Researcher: The target is glucosamine 6-phosphate N-acetyltransferase from Rhabditomorpha.

Target sequence: MPLLQPHVESILKSAGSSGKSLFDASVLTSEVLGNVPEGLAVRPLHIADFDKGYLDLLSQLTTVGPVTREQFNERFLVMQHTQPTAYYVVVIEDESSQKVVGSATLVIEWKFIHSASCRGRVEDVVIDANMRGKKLGALLNRILVALAKNIGGFLKLL

Starting minibinder: DNTVPTDDVLDALAYKGPKIDLDLPKGIASIEFEYKGREFMLQASTEAILSDEMDFENDLKLYYVDEGEISAKEAARIIREIIADHNQ

Predicted complex (target, then binder):
Amino acid sequence: MPLLQPHVESILKSAGSSGKSLFDASVLTSEVLGNVPEGLAVRPLHIADFDKGYLDLLSQLTTVGPVTREQFNERFLVMQHTQPTAYYVVVIEDESSQKVVGSATLVIEWKFIHSASCRGRVEDVVIDANMRGKKLGALLNRILVALAKNIGGFLKLL
Amino acid sequence: DNTVPTDDVLDALAYKGPKIDLDLPKGIASIEFEYKGREFMLQASTEAILSDEMDFENDLKLYYVDEGEISAKEAARIIREIIADHNQ
Repeated sequence: MPLLQPHVESILKSAGSSGKSLFDASVLTSEVLGNVPEGLAVRPLHIADFDKGYLDLLSQLTTVGPVTREQFNERFLVMQHTQPTAYYVVVIEDESSQKVVGSATLVIEWKFIHSASCRGRVEDVVIDANMRGKKLGALLNRILVALAKNIGGFLKLL
Repeated sequence: DNTVPTDDVLDALAYKGPKIDLDLPKGIASIEFEYKGREFMLQASTEAILSDEMDFENDLKLYYVDEGEISAKEAARIIREIIADHNQ
């Protein structure tokens, strides 16, 4: 009996089409995104990105190994439902090919030390080899630093 | 002068697998990386990282991890060399 499967489907269904994104896309404001090159879209990782070459892109960075759709979906769900939000995987989609051509991750680490501080890490930056020379690495780094700055500003208001 | 284009810095360092470590409440970014056998740490405010240009006098600092802060002039020279190597 695949008891785990019904729970996974229930969670994915509650996230529905509005939950296709790893995190709430509204945090990627125009100020955070800045000037995105024409023909490219910067957005949260989508569950459908398994079919848009996401894992092939990551393999240009490091070893990925065989990852099934079920494994991808389960990891996506774990990250998506972590509270408070701690995983901001952002991708660049090439609108002409509808493939993912860039990715970077911001991870948030909540701490008790240093007066209940909060750390961010920008990591796993990869740009498809055929997209080099367009400063897309800088674009992703800037966007995630801008997002992190906004998260830090929100924390100071609390 | 000791300024560098921010996007060139961020792009050159992105492809070496560095991590940007962020203190979110303080708005401070730190990037550790290796170059020509030496370990460095670049530190700047998040505001500086989001600007068009960064000035090693006012906006960012470069350190040898083992030895400490590098002068603004030498830091600019090193970072420009890294950018040039990346753009070849």

Modeller: Nothing here is measured in a lab; the structures and outcomes are all computed predictions.

Researcher: In the first trial, what do the binder mutations Gly27 to Glu and Phe40 to Tyr do to affinity?

Modeller: They raise predicted affinity, and both enter the incumbent, the best design so far. On strand 3, Gly27 has no steady partner, whereas Glu forms salt bridges with target Lys149 and Lys156. Position 40, on strand 4, makes no lasting target contact either way. Charge pairing is the likelier cause, but neither mutation is tested alone.

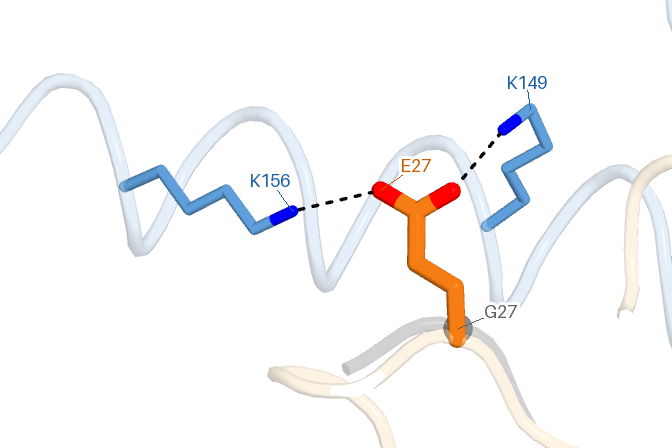
Gly27 to Glu with Lys149 and Lys156, showing the old side chain in gray, the new in orange and target residues in blue. Throughout, dashed lines are the polar contacts of just the one model drawn; some don't hold up in repeat predictions, and the text doesn't count them.

Researcher: What consequence does Thr46 to Met have for binding?

Modeller: Predicted binding becomes stronger, and Met is kept. From helix 2, Thr reaches only target Val145, while Met also lies against Ala148 and Lys149. Its longer, flexible, nonpolar side chain probably covers this face of the target helix more fully.

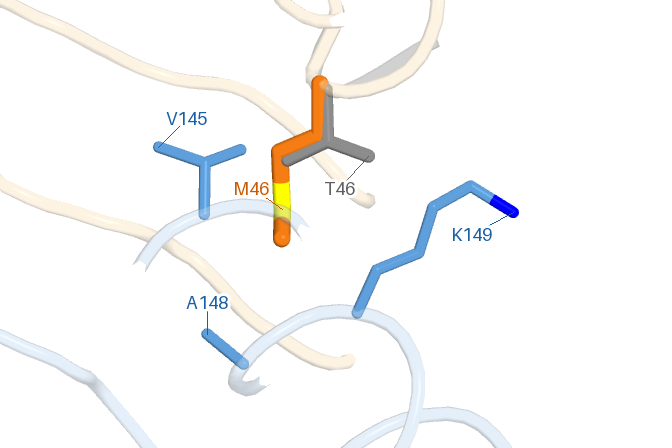
Thr46 to Met, with target Val145, Ala148 and Lys149.

Researcher: Does Lys16 to Leu compromise binding relative to the incumbent?

Modeller: No, it is a predicted improvement and carries forward. Neither side chain at this loop position steadily touches the target. Nearby, binder Pro18 gains contact with target Val125 and binder Asp11 with target Ala138, so the benefit may be indirect.

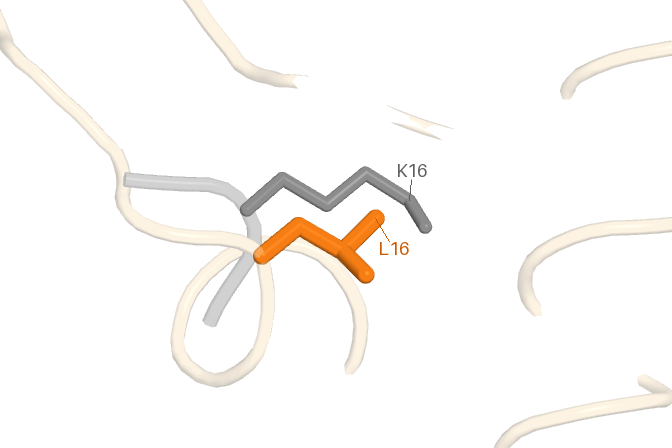
Lys16 to Leu, with no target residue close enough to draw.

Researcher: How would binding shift if the binder took on Met46 to Phe?

Modeller: It is not expected to shift, so Met stays. The ring meets the same target residues, Val145, Ala148 and Lys149, suggesting that either large nonpolar side chain can cover this patch.

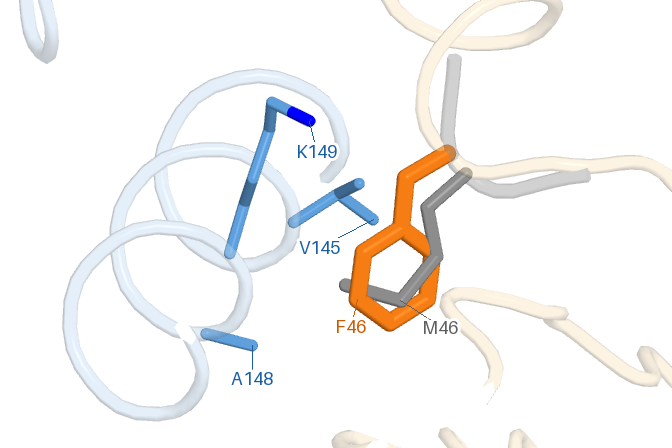
Met46 to Phe, with target Val145, Ala148 and Lys149.

Researcher: What does Ile49 to Lys do to affinity?

Modeller: It reduces predicted affinity, and Ile remains. On helix 2, Ile rests against target Val145; Lys gives that up for a hydrogen bond to target Asn141. The polar link apparently cannot repay the lost hydrophobic contact.

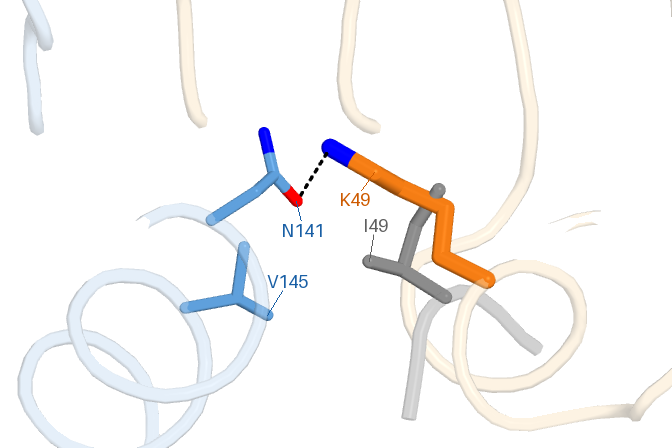
Ile49 to Lys, with target Asn141 and Val145.

Researcher: What consequence does Glu47 to Asp have?

Modeller: Modelled binding is essentially unchanged, so the incumbent stands. Asp, on helix 2, forms a salt bridge with target Lys149 that Glu lacks. It may add little because binder Glu27 already pairs with that lysine.

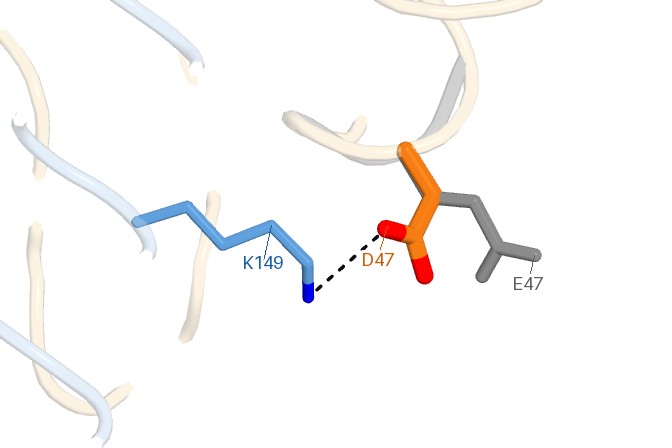
Glu47 to Asp, with target Lys149.

Researcher: Do Asp8 to Asn and Leu24 to Met compromise binding?

Modeller: No, they are predicted to match the incumbent, and neither is kept. On helix 1, Asn trades a salt bridge with target Lys135 for a hydrogen bond. In the loop after strand 2, Met additionally reaches target Ile108 and Ile151 but loses the backbone hydrogen bond to Cys118. Gains and losses may cancel, or each may be small.

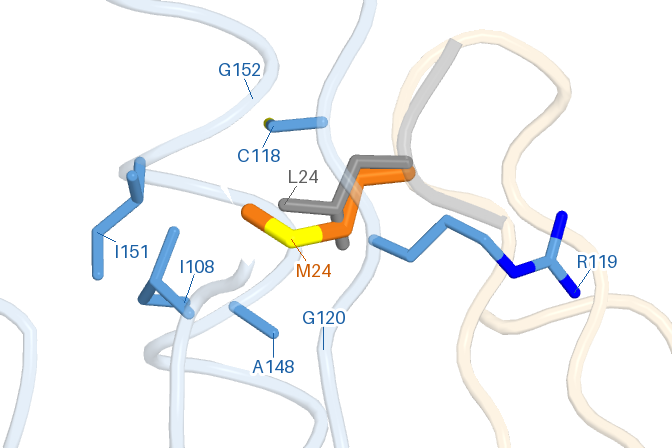
Leu24 to Met, with target residues including Ile108, Cys118 and Ile151.

Researcher: How would binding shift with Lys26 to Asn?

Modeller: No shift is predicted, and Lys stays. Neither residue engages the target steadily from this loop. Binder Leu24 loses its backbone bond to target Cys118, which hints that this bond is dispensable.

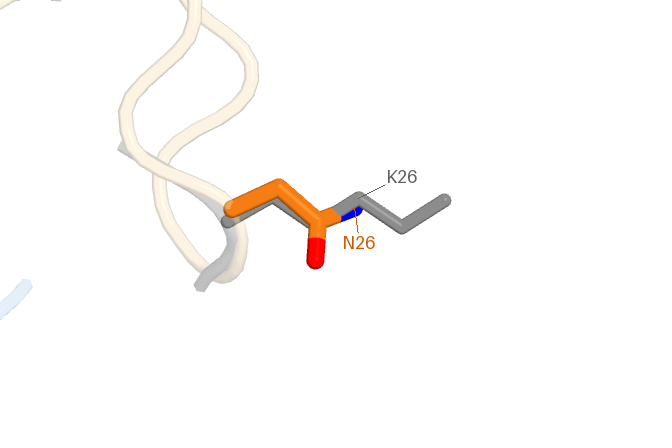
Lys26 to Asn, with no target residue near enough to show.

Researcher: What does Leu24 to Val do to affinity?

Modeller: It leaves computed affinity about the same, so Leu is retained. The smaller Val still touches target Cys118 and Arg119, but lets go of Ala148, Gly152 and the backbone bond. This site seems to tolerate less filling.

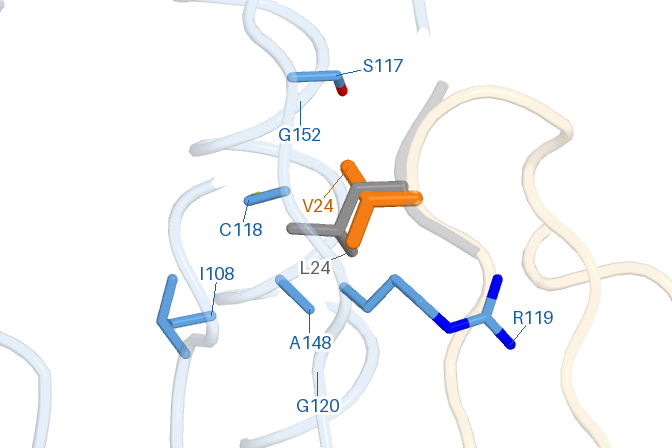
Leu24 to Val, with target residues including Cys118, Arg119, Ala148 and Gly152.

Researcher: What follows from combining Leu22 to Val with Leu24 to Phe?

Modeller: Predicted binding becomes much weaker, and both are dropped. On strand 2, Val22 keeps the backbone bond to target Gly120 but exchanges Val145 for Ala148. Phe24 reaches further, to target Ile108 and Leu155, while backbone bonds to target Cys118 and Lys156 disappear. The rigid ring may displace the loop, or Val may fit poorly; the trial cannot separate them.

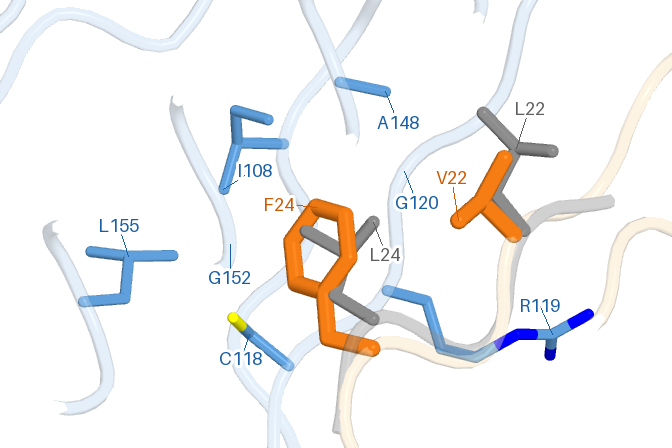
Leu22 to Val and Leu24 to Phe, with target residues including Ile108, Gly120, Ala148 and Leu155.

Researcher: Do Met46 to Leu and Leu50 to Arg compromise binding?

Modeller: Yes, severely in the prediction, so neither is adopted. Leu46 retains only target Val145. Further along helix 2, Leu50 nestles against target Arg142, Val145 and Ala146. Arg loses that packing and, despite a backbone hydrogen bond to Arg142, brings positive charge near target Lys149. Either mutation could contribute.

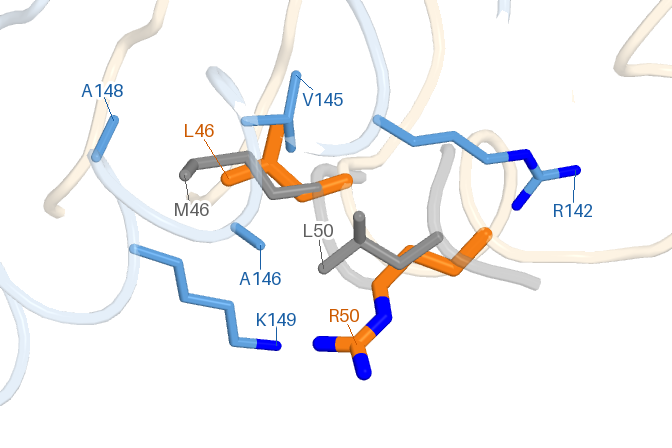
Met46 to Leu and Leu50 to Arg, with target Arg142, Val145, Ala146, Ala148 and Lys149.

Researcher: How would binding shift with Leu50 to Lys alone?

Modeller: It is expected to weaken greatly, so Leu stays. Like Arg, Lys abandons the nonpolar contacts and approaches target Lys149. A mutation at this position alone thus suffices for a large drop, plausibly through lost packing plus repulsion.

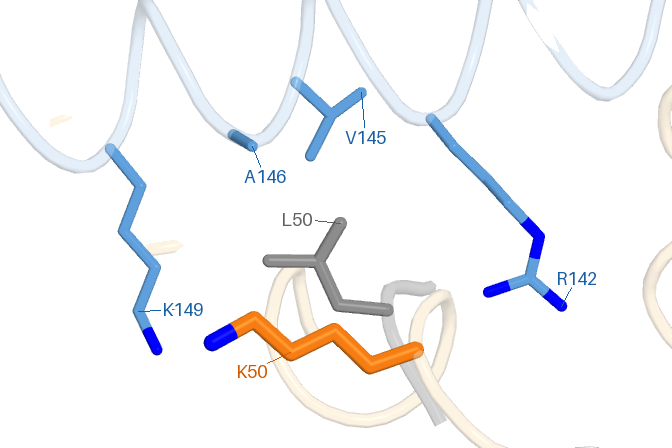
Leu50 to Lys, with target Arg142, Val145, Ala146 and Lys149.

Researcher: What does Leu50 to Tyr do to affinity?

Modeller: It reduces predicted affinity, though less than Lys does, and is discarded. Tyr touches target Arg142 and hydrogen-bonds to the backbone there and at Ala146, but loses the snug fit against Val145 and Ala146. Since Tyr is uncharged, that fit appears to matter in itself.

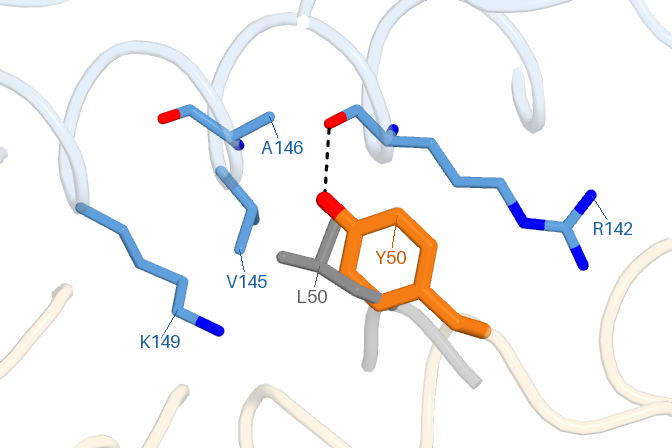
Leu50 to Tyr, with target Arg142, Val145, Ala146 and Lys149.

Researcher: What consequence do Ala14 to Leu and Met46 to Glu have?

Modeller: Modelled binding becomes far weaker, and the incumbent holds. Position 14 moves its contact from target Gly137 to Val125, and its helix 1 neighbours lose hydrogen bonds to target Gly137 and Asn141. Glu46 loses target Ala148 and sets a charge against nonpolar Val145. Crowding, charge burial or both could be responsible.

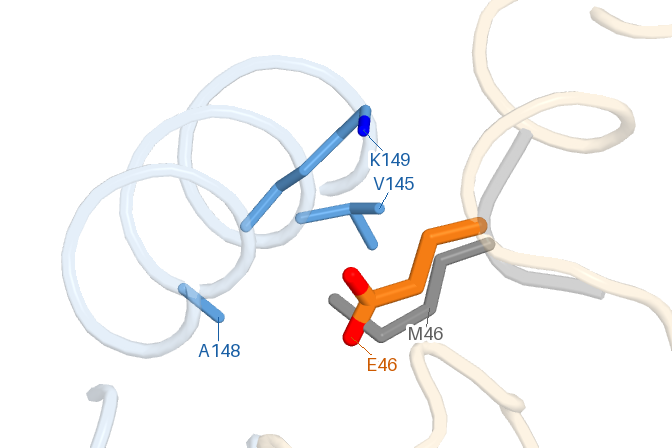
Met46 to Glu, with target Val145, Ala148 and Lys149.

Researcher: Does Tyr15 to Phe compromise binding?

Modeller: No, its predicted binding matches the incumbent, which keeps Tyr. Both rings lean from helix 1 onto target Ile127 and Arg132, so the hydroxyl seems unnecessary.

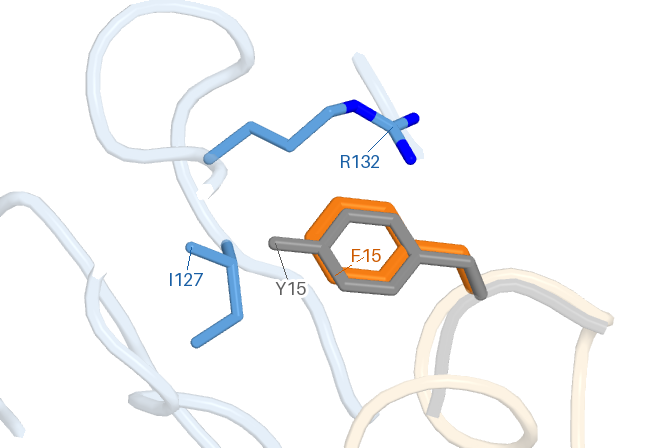
Tyr15 to Phe, with target Ile127 and Arg132.

Researcher: How would binding shift with Asp21 to Glu and Pro25 to Gly?

Modeller: It is predicted to stay level, and neither carries forward. On strand 2, Glu preserves the salt bridge with target Arg119. In the loop, Gly loses contact with target Ser117 but keeps its backbone bond to Lys156. Those conserved polar links may explain the tolerance.

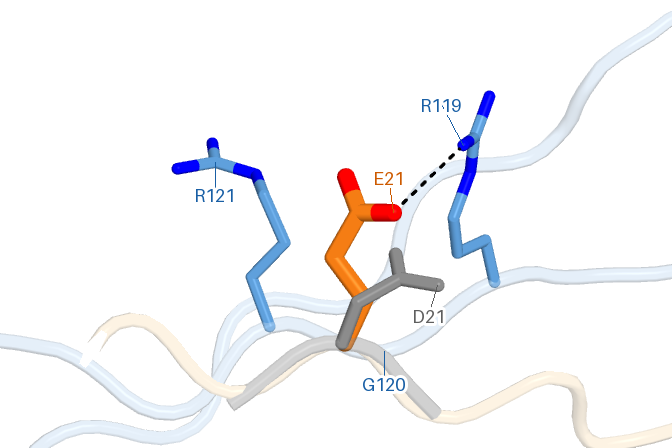
Asp21 to Glu, with target Arg119, Gly120 and Arg121.

Researcher: What does Leu60 to Phe do to affinity?

Modeller: It leaves computed affinity about where it is, so Leu remains. This loop position has no stable target contact before or after, so the ring presumably has nothing to add.

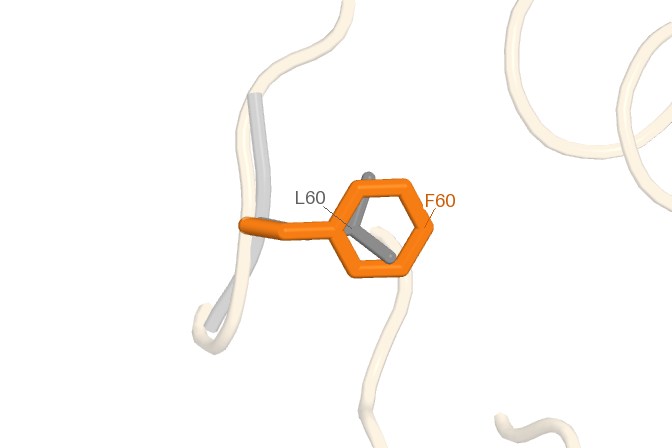
Leu60 to Phe, with no target residue within drawing range.

Researcher: What consequence does Leu22 to His have?

Modeller: Predicted binding becomes weaker, and His is rejected. It preserves the backbone bond to target Gly120 and the contact with Val145, and even adds Ala148, so contacts alone do not explain the drop. Burying a polar ring in nonpolar surroundings may be costly.

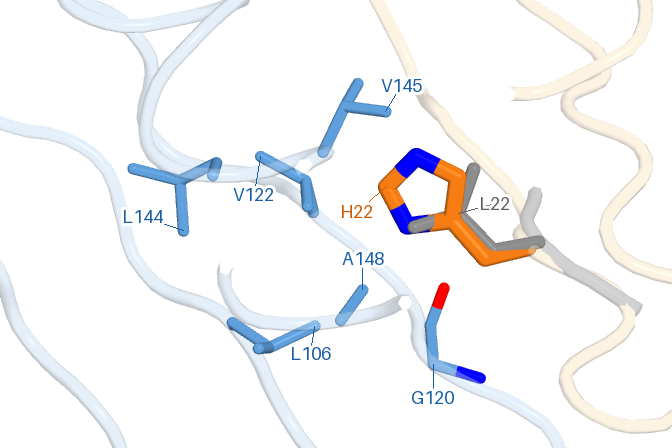
Leu22 to His, with target residues including Gly120, Val145 and Ala148.

Researcher: Which design is best overall?

Modeller: The incumbent carrying Lys16 to Leu, Gly27 to Glu, Phe40 to Tyr and Thr46 to Met. Its predicted binding is far better than the starting design's, and its interface is modelled with confidence.

Final sequence: DNTVPTDDVLDALAYLGPKIDLDLPKEIASIEFEYKGREYMLQASMEAILSDEMDFENDLKLYYVDEGEISAKEAARIIREIIADHNQ

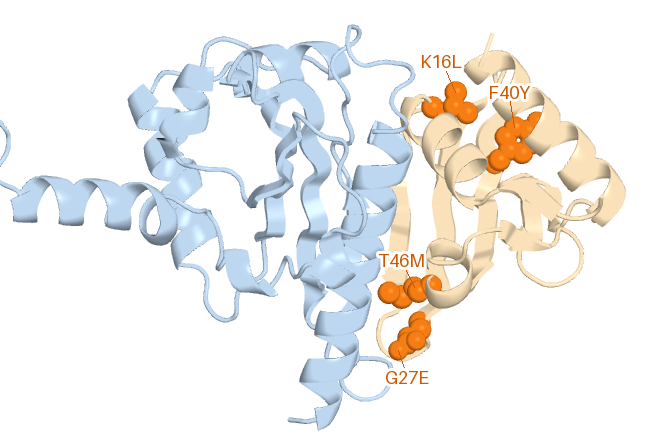
The final complex, with the target pale blue, the binder pale orange and side chains that differ from the start as orange spheres.

Researcher: What does this target want from a binder?

Modeller: The predictions favor nonpolar cover around target Val145, supplied by binder Leu22, Ile49, Leu50 and Met or Phe at 46. An acid at 27 facing target Lys149 also looks useful, though it is never tested alone.

The favored design pairs its backbone at 20 and 22 with target Val122 and Gly120, and offers an acid at 21 to target Arg119. On helix 1, Asp11 hydrogen-bonds to the target backbone at Gly137 and Ala138, and Tyr or Phe at 15 meets target Ile127. Binder position 24 accepts Leu, Val and apparently Met.

The predictions disfavor Lys at 49, positive charge or Tyr at 50, and His at 22. Val22 with Phe24, and Leu14 with Glu46, fare very poorly as pairs. On helix 2, they favor keeping hydrophobic contacts over trading them for hydrogen bonds.